# Antibody Fv design against a DUF2188 domain-containing protein

The target was a small protein containing DUF2188, a domain of unknown function. The site spanned β-strands near both ends of its fold and the neighboring loops.

Target sequence: MSPRKTHHVAPDSQGGWNVKRGGAERVSKHFDTKKDAVDYGRQVSNNQNSELIIHGKDGRIQQSDSHGNDPCPPKDKNK

Starting antibody Fv: VH: EVQLVESGGGLVQPGGSLRLSCAASGYTFSLYFIHWVRQAPGKGLEWIGGISLSSGSTIFSPKFKGRFTISADTSKNTAYLQMNSLRAEDTAVYYCARSFVTEPFKYWGQGTLVTVSS VL: DIQMTQSPSSLSASVGDRVTITCRASSSIYSHFLHWYQQKPGKAPKLLIYSASSLQSGVPSRFSGSRSGTDFTLTISSLQPEDFATYYCQQRSNDGTFGQGTKVEIK

The predicted pose of the binder on its target:
């Protein structure tokens, strides 16, 4: 059974926001705004049936969107 | 290549203070935390807390908040653990470790021994 | 706070044995926040399994992880001499809490 994959939306130390696949050494893509990073993160996590974890500036989890391998995954919360 | 090096351990009397350093090297373009983990002789791992090198934000185990503080110098890519009012039970090897936000601790230092004894 | 309880605290086993170590979370956590580490005497811990079941690079396939409810399991399918060590689980859901450890000793 393959482990469930994750993606992270996290702040960059030099400004902006990064999307990174869980376990990867390198950032997948960098964005100037959190909104754009989250939009991209939702797209890739949905396409890959992975979980999306959205972090605040302090690195703490603010939101976890479920896009798992369930044929009918739960909808994201608005917040 | 990511490397972490702890320093500043040694012998200190009860009630004393000590500051540990964790120098990180490798690359700096991603957000990450430096964490402090201690291990008393013959005991398990105990997470103390961590700090974001980019924002200075800290997270702490409630057990250590107050007597221990964590700080960072981003220009030196170094985190610090300031320990005050030390007690015999604080005797341990102190490790630093690095994580990307909430991911596991992939990179660890070798540890530095702190001995609190009369 | 989320507490991680490991069992057993220690075990004795022979080379070739199947070894199972359990870590129970005090409340439900997502698998991607549960990690396993191996530590040998005098050395720093080494990441073994991340996200409950994903093998870290360079870790032999005899190691595996799984989940049932709040119970997370580390299995060594055929114990080797280099596997005698202490194993820790860790949750990263809200902090970095470790389980108390399980020492695997030679019989």
């Amino acid at each position: 059974m393959s482990p469930r994959k994750t993606h992270h939306v996290a702040p960059d130390s030099q400004g902006g926001w990064n999307v990174k696949r869980g376990g990867a050494e390198r950032v997948s893509k960098h964005f100037d705004t959190k909104k754009d990073a989250v939009d991209y993160g939702r797209q890739v996590s949905n396409n890959q049936n992975s979980e999306l974890i959205i972090h605040g500036k302090d690195g703490r989890i603010q939101q976890s969107d479920s896009h798992g391998n369930d044929p009918c995954p739960p909808k994201d919360k608005n917040k | 290549e990511v490397q972490l090096v702890e320093s500043g351990g040694g012998l200190v009397q009860p009630g004393g203070s000590l500051r540990l350093s964790c120098a990180a090297s490798g690359y700096t373009f991603s957000l990450y935390f430096i964490h402090w983990v201690r291990q008393a002789p013959g005991k398990g791992l105990e997470w103390i807390g961590g700090i974001s090198l980019s924002s200075g934000s800290t997270i702490f185990s409630p057990k250590f908040k107050g007597r221990f503080t964590i700080s960072a110098d981003t220009s030196k890519n170094t985190a610090y653990l300031q320990m005050n009012s030390l007690r015999a039970e604080d005797t341990a090897v102190y490790y630093c470790a690095r994580s990307f936000v909430t991911e596991p601790f992939k990179y660890w230092g070798q540890g530095t021994l702190v001995t609190v004894s009369s | 706070d989320i507490q991680m309880t490991q069992s057993p605290s220690s075990l004795s086993a022979s080379v070739g044995d199947r070894v199972t170590i359990t870590c129970r979370a005090s409340s439900s956590i997502y698998s991607h926040f549960l990690h396993w580490y191996q530590q040998k005497p005098g050395k720093a811990p080494k990441l073994l399994i991340y996200s409950a079941s994903s093998l870290q690079s360079g870790v032999p396939s005899r190691f595996s992880g799984s989940r049932s409810g709040t119970d997370f399991t580390l299995t060594i399918s055929s114990l080797q001499p280099e596997d005698f060590a202490t194993y820790y689980c860790q949750q990263r859901s809200n902090d970095g809490t470790f389980g108390q450890g399980t020492k695997v000793e030679i019989k």

Numbering runs sequentially along each chain and follows no antibody scheme. All structures and binding effects here are computed estimates that experiments would have to confirm. Each trial was made from, and compared with, the parent sequence, meaning the best design up to that point. The starting Fv had no reliable predicted placement on the target.

Trial 1. Heavy-chain Phe33Asn was likely a setback. It replaced an aromatic ring in CDR-H1 with a small polar amide. Neither version docked convincingly, so no particular contact could be blamed.

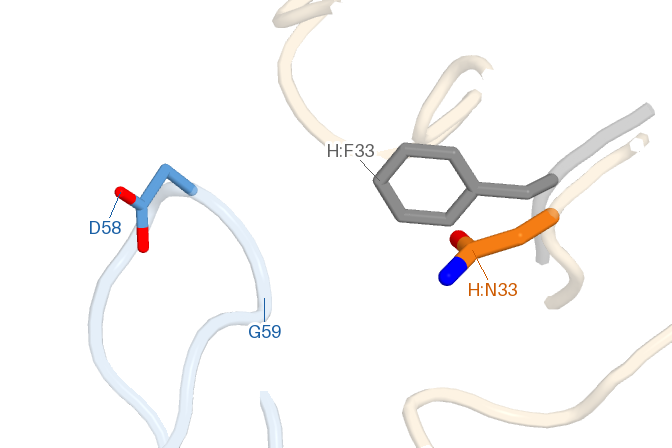
Heavy-chain Phe33Asn beside target Asp58 and Gly59, with the old side chain gray, the new one orange and target residues blue. Dashes in these pictures mark polar contacts in a single prediction; a bond that most other predictions lack is treated as absent in the text.

Trial 2. Carrying heavy-chain Thr28Asn and Thr102Leu, the binder was predicted to interact more weakly than the parent sequence. CDR-H1 gained an amide, and CDR-H3 traded a hydroxyl for a larger hydrocarbon side chain. The pose stayed uncertain and offered no explanation.

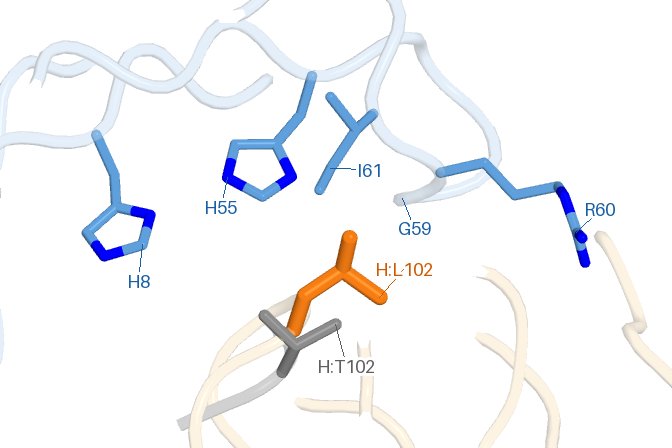
Heavy-chain Thr102Leu with target His8, His55 and Ile61.

Trial 3. The model suggested that heavy-chain Tyr107Trp left affinity about where it was. The larger ring at the end of CDR-H3 found no lasting contact with the target, and the mutation was not kept.

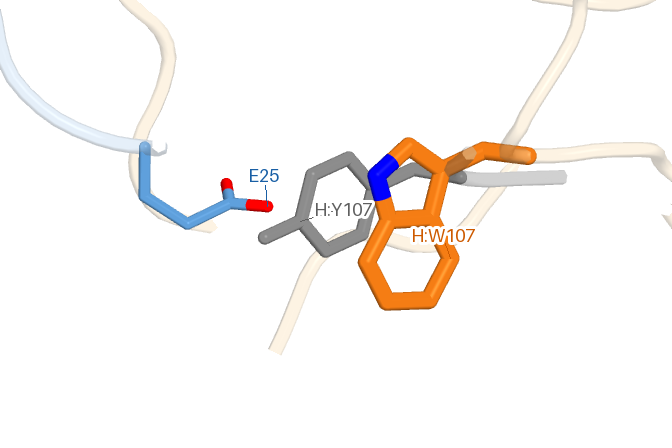
Heavy-chain Tyr107Trp with target Glu25.

Trial 4. Heavy-chain Leu31Lys with Ser54Asp was likely a step backward. The pair put a positive charge in CDR-H1 and a negative one in CDR-H2. No dependable pose emerged to show whether either charge was at fault.

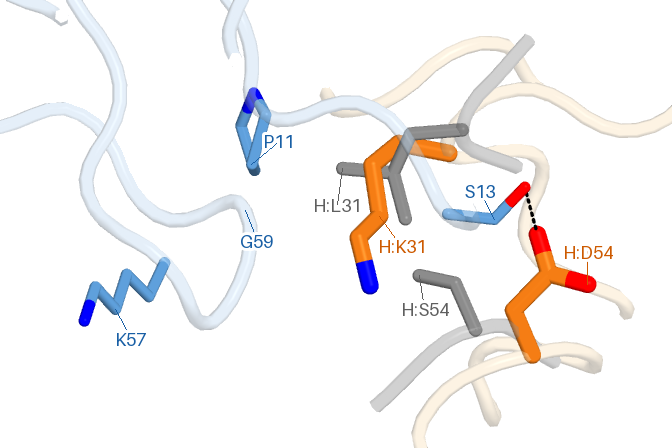
Heavy-chain Leu31Lys and Ser54Asp with target Pro11, Ser13, Lys57 and Gly59.

Trial 5. With heavy-chain Val101Gly and light-chain Tyr30Arg, the modeled interaction was weaker than that of the parent sequence. CDR-H3 lost a branched side chain, and CDR-L1 exchanged a ring for a flexible cation. Placement remained unresolved, as did the share of each mutation.

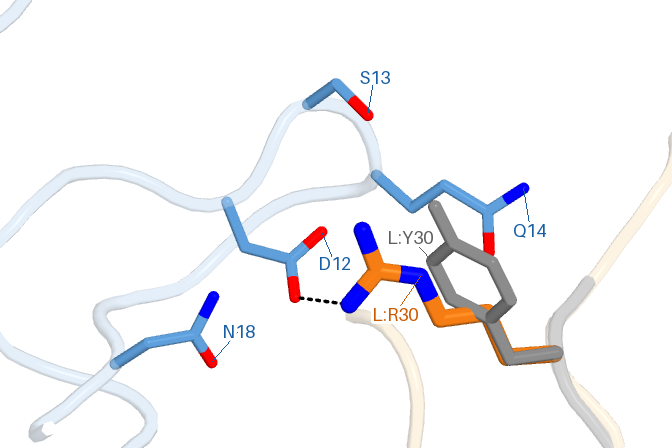
Light-chain Tyr30Arg with target Asp12, Ser13, Gln14 and Asn18, the old binder overlaid on the new pose.

Trial 6. The model suggested that heavy-chain Phe100Leu and Tyr107Phe, together with light-chain Ser53Gly, lowered affinity. These removed a ring and a hydroxyl from CDR-H3 and the serine side chain from CDR-L2. Again there was no trustworthy interface to interpret.

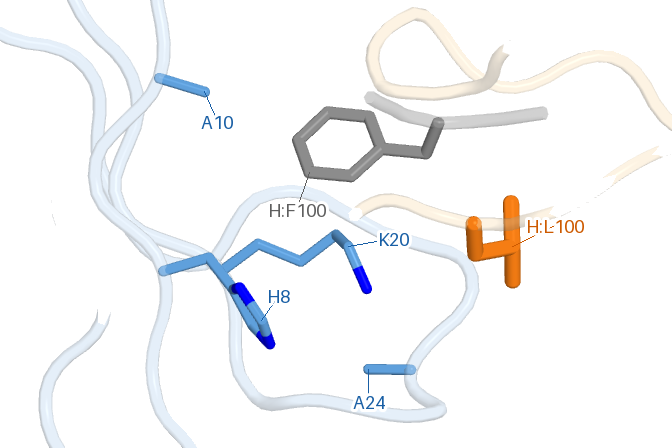
Heavy-chain Phe100Leu with target His8, Ala10, Lys20 and Ala24.

Trial 7. Heavy-chain Thr28Ile, Ile59Gln and Lys106Met were likely a wash. Gln59 in CDR-H2 only grazed target Arg60, while Ile28 in CDR-H1 and Met106 in CDR-H3 made no consistent contact. The starting Fv remained the parent sequence.

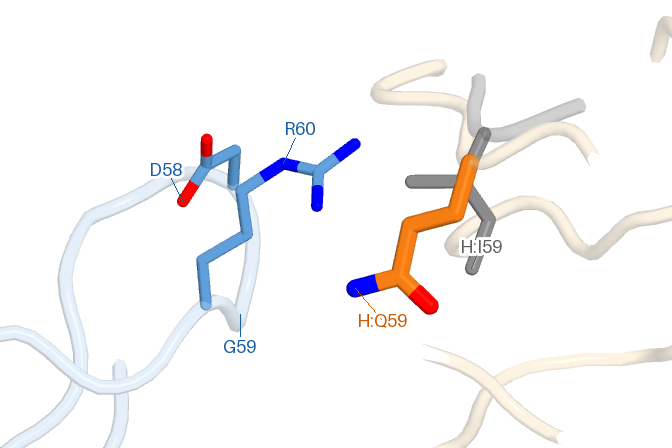
Heavy-chain Ile59Gln with target Asp58, Gly59 and Arg60.

Trial 8. Carrying heavy-chain Val101Gly and light-chain Ser31Arg, the binder formed a weaker predicted interaction than the parent sequence. It still lacked a settled pose. The glycine was shared with trial 5, which made it a suspect, although neither trial had tested it alone.

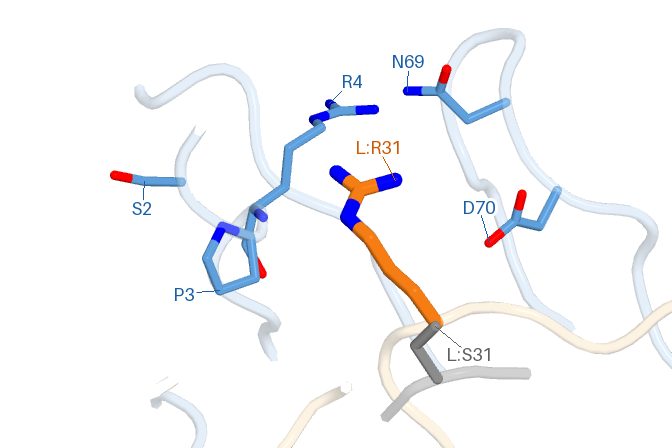
Light-chain Ser31Arg with target Pro3, Arg4 and Asp70.

Trial 9. The model suggested that light-chain Ser31Phe and Ser54Phe raised affinity. A defined pose now appeared. Phe31 in CDR-L1 rested against target Pro3, Pro71 and Cys72, and Phe54 in CDR-L2 lay along target Pro3, Arg4 and Lys5.

Aromatic rings pack well against prolines and the hydrocarbon stems of arginine and lysine, providing surface that serine cannot. This plausibly anchored the light chain, though the two contributions were not separated. Both mutations entered the parent sequence.

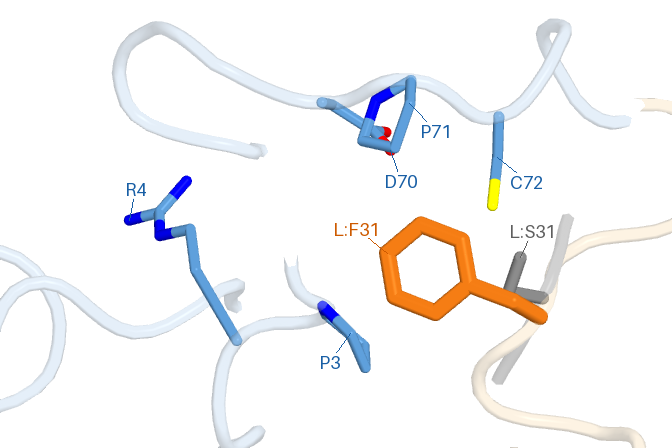
Light-chain Ser31Phe with target Pro3, Pro71 and Cys72.

Trial 10. Heavy-chain Tyr32Phe and Ser54Val with light-chain Tyr30Gln were likely an improvement. In CDR-H2, Ser54 had touched target Ser13, and Val54 also reached target Pro11, a suitable partner for a small hydrophobic group. Heavy-chain position 32 had no stable contact before or after, and heavy-chain Leu31 lost its contact with target Ala10.

Light-chain Tyr30 had lain against target Cys72, Pro73 and Pro74 and hydrogen-bonded to the backbone of target Lys75. Gln30 instead hydrogen-bonded to target Ser64, on a strand. Either the valine's packing or this move away from the tail may have helped. All three mutations were carried forward.

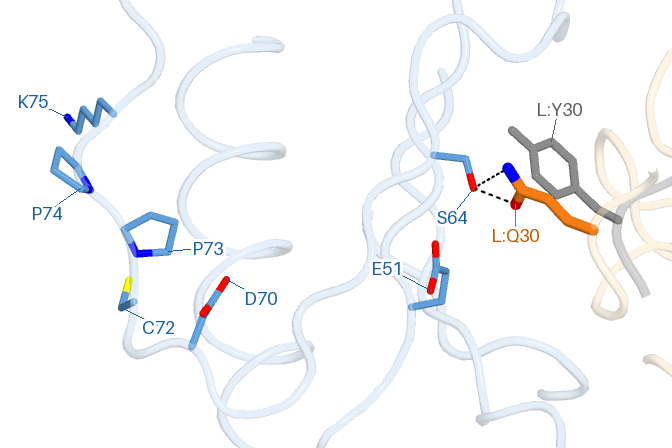
Light-chain Tyr30Gln with target Ser64, Cys72, Pro73, Pro74 and Lys75.

Trial 11. With heavy-chain Val101Gly alone, the computed interaction was far weaker than that of the parent sequence. Val101 in CDR-H3 had packed against target His55, and with glycine the whole pose became unreliable. Glycine both removes that packing and loosens the backbone, so either effect could have been responsible. This also fitted the losses in trials 5 and 8.

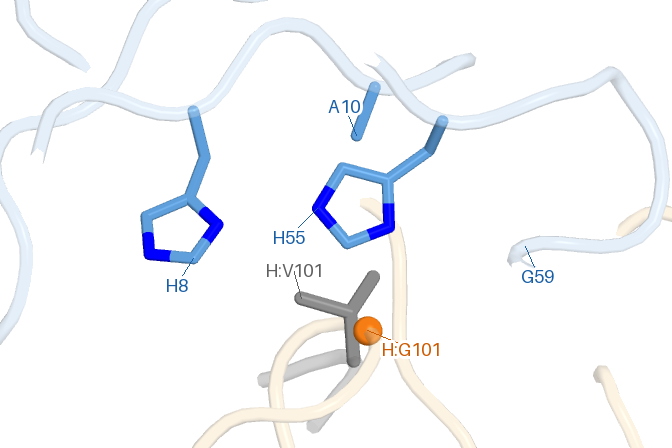
Heavy-chain Val101Gly with target His8, Ala10, His55 and Gly59.

Trial 12. The model suggested that heavy-chain Phe33Leu, Val54Trp and Phe100Ala left affinity far lower. Phe33 had covered target Asp58 and Gly59, Val54 had met target Pro11 and Ser13, and Phe100 had sat against target His8, Ala10 and Lys20. The variant no longer docked reliably.

Losing two rings probably stripped away packing, and tryptophan may have been too large for the valine's place. No single mutation could be blamed, although replacements of Phe33 and Phe100 had also featured in the setbacks of trials 1 and 6.

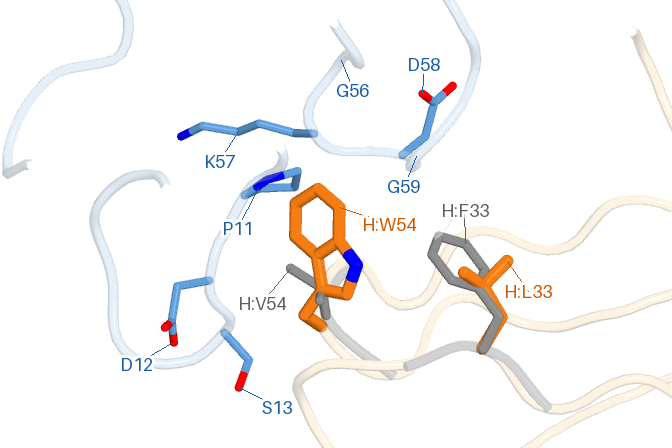
Heavy-chain Val54Trp and Phe33Leu with target Pro11, Ser13, Asp58 and Gly59, the variant overlaid on the earlier design's pose.

Trial 13. Heavy-chain Thr102Tyr with light-chain Ser51Asn and Phe54Glu was likely a major setback. Thr102 had fitted against target His55 and Ile61. In CDR-L2, Ser51 had brushed target Pro3, and Phe54 had covered target Pro3, Arg4 and Lys5. The variant had no dependable pose.

Tyrosine may have crowded the threonine's position, as leucine might have in trial 2. Glutamate could in principle pair with target Arg4 or Lys5, but nothing suggested that its charge made up for the missing ring.

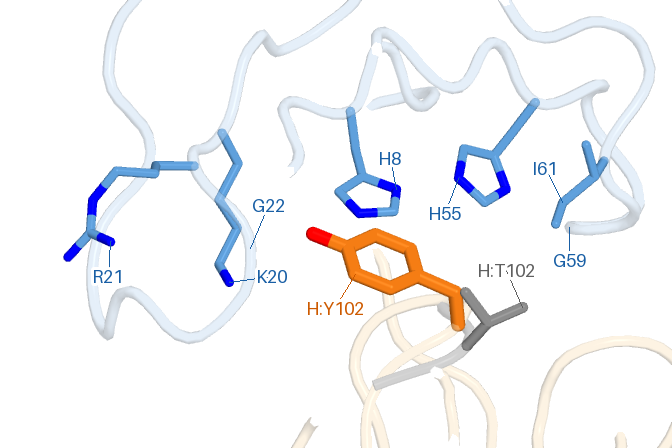
Heavy-chain Thr102Tyr with target His8, Lys20, His55 and Ile61.

Trial 14. Carrying heavy-chain Ser52Thr and light-chain Phe31Arg, the binder formed a stronger predicted interaction than the parent sequence. Ser52 in CDR-H2 had only skimmed target Asp58, whereas threonine, with its extra methyl group, packed against it. Light-chain Phe31 had rested on target Pro3, while Arg31 only lightly touched target Pro3 and Asp70, with no salt bridge.

Elsewhere, heavy-chain Ser30 gained a backbone hydrogen bond to target Ser13 and contact with target Gln14, and heavy-chain Leu31 reached target Asp12. Heavy-chain Ser57 lost target Asp58, and light-chain His32 lost its packing and hydrogen bond with target Arg4. The gain may have come from this reseating, and a ring at light-chain position 31 appeared dispensable. Both mutations were kept.

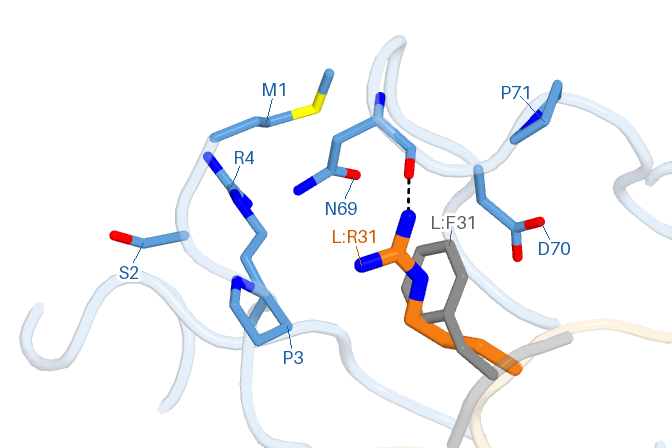
Light-chain Phe31Arg with target Pro3, Arg4, Asp70 and Pro71.

Trial 15. The model suggested that light-chain Arg31Tyr and Phe54Ser sharply lowered affinity. Tyr31 did more locally than arginine had, packing against target Pro3, Asp70 and Pro71 and hydrogen-bonding to the backbone of target Arg4. Ser54, however, kept only a faint touch on target Pro3, where the ring had spanned Pro3 to Lys5.

Heavy-chain Arg98 gained a salt bridge to target Glu25, and heavy-chain Val101 reached target His8, while light-chain Gln30 and Tyr50 lost target Asp70 and Gly23, respectively. The new contacts evidently did not compensate. Read with trials 9 and 13, the result pointed to light-chain Phe54 as an anchor, although it was never mutated alone.

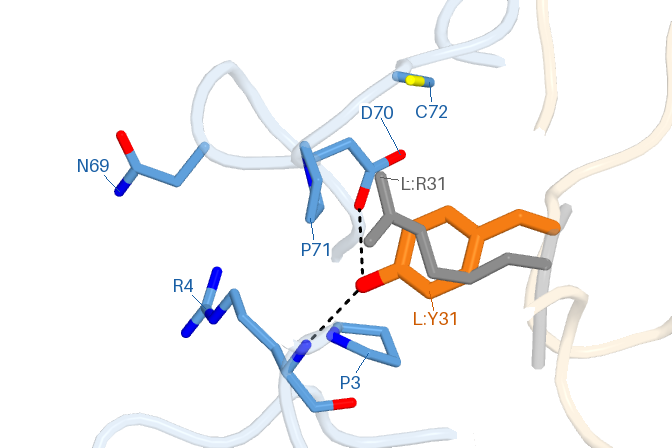
Light-chain Arg31Tyr with target Pro3, Arg4, Asp70 and Pro71.

Trial 16. Heavy-chain Leu31Pro was likely an improvement. Leucine had touched target Asp12, a poor match for a hydrophobic side chain, and proline had no persistent target contact. Around it, heavy-chain Phe29 gained packing on target Val27, heavy-chain Ser55 a hydrogen bond to the backbone of target Lys57, and heavy-chain Ser57 renewed contact with target Asp58.

Heavy-chain Ser30 lost its backbone hydrogen bond to target Ser13 and its contact with target Gln14, and heavy-chain Tyr107 stopped packing on target Glu25. Proline restricts the backbone, so it may have helped by shaping CDR-H1 and repositioning its neighbors. The mutation was kept.

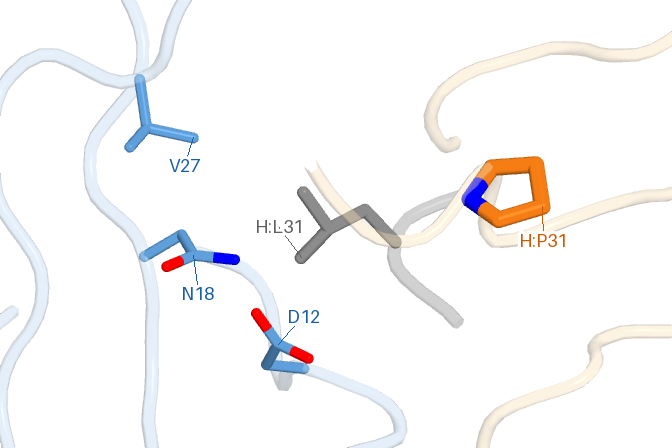
Heavy-chain Leu31Pro with target Asp12, Asn18 and Val27.

The design from trial 16 was the best overall, with a confidently modeled interface and far better predicted binding than the start. It carried heavy-chain Leu31Pro, Tyr32Phe, Ser52Thr and Ser54Val, and light-chain Tyr30Gln, Ser31Arg and Ser54Phe.

Final sequence: VH: EVQLVESGGGLVQPGGSLRLSCAASGYTFSPFFIHWVRQAPGKGLEWIGGITLVSGSTIFSPKFKGRFTISADTSKNTAYLQMNSLRAEDTAVYYCARSFVTEPFKYWGQGTLVTVSS VL: DIQMTQSPSSLSASVGDRVTITCRASSSIQRHFLHWYQQKPGKAPKLLIYSASFLQSGVPSRFSGSRSGTDFTLTISSLQPEDFATYYCQQRSNDGTFGQGTKVEIK

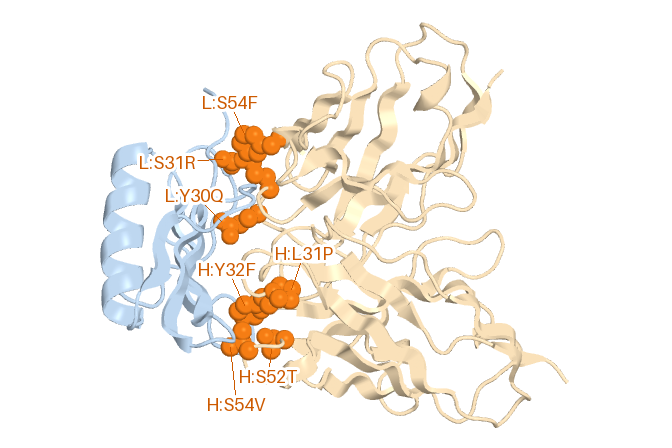
The final complex, with the target pale blue, the binder pale orange and side chains that differ from the start as orange spheres.

The predictions favored a hydrophobic and compact CDR-H3 against the target's strands: heavy-chain Phe100 on target His8, Ala10 and Lys20, Val101 on target His55, and Thr102 on target His55 and Ile61. Of these, only Val101 was tested alone. Beside them, heavy-chain Glu103 and Lys106 formed salt bridges with target Lys20 and Glu25, respectively.

In the other heavy-chain loops, the models favored rings at positions 29, 32 and 33, covering target Val27, Ala10, Pro11 and Gly59, and a proline at 31. Small branched side chains suited position 52, against target Asp58, and position 54, against target Pro11 and Ser13.

On the light chain, they favored a ring at position 54 along target Pro3, Arg4 and Lys5, with Phe33 on target Ile53 and Ile61. Polar groups completed the final interface, with light-chain Gln30, His32 and Tyr50 hydrogen-bonding to target Ser66, Glu51 and Lys5, respectively.

The predictions argued most directly against glycine at heavy-chain 101. Mostly on the evidence of combined mutations, they also disfavored replacing the rings at heavy-chain 33 and 100 or light-chain 54, and placing bulky side chains at heavy-chain 54 or 102.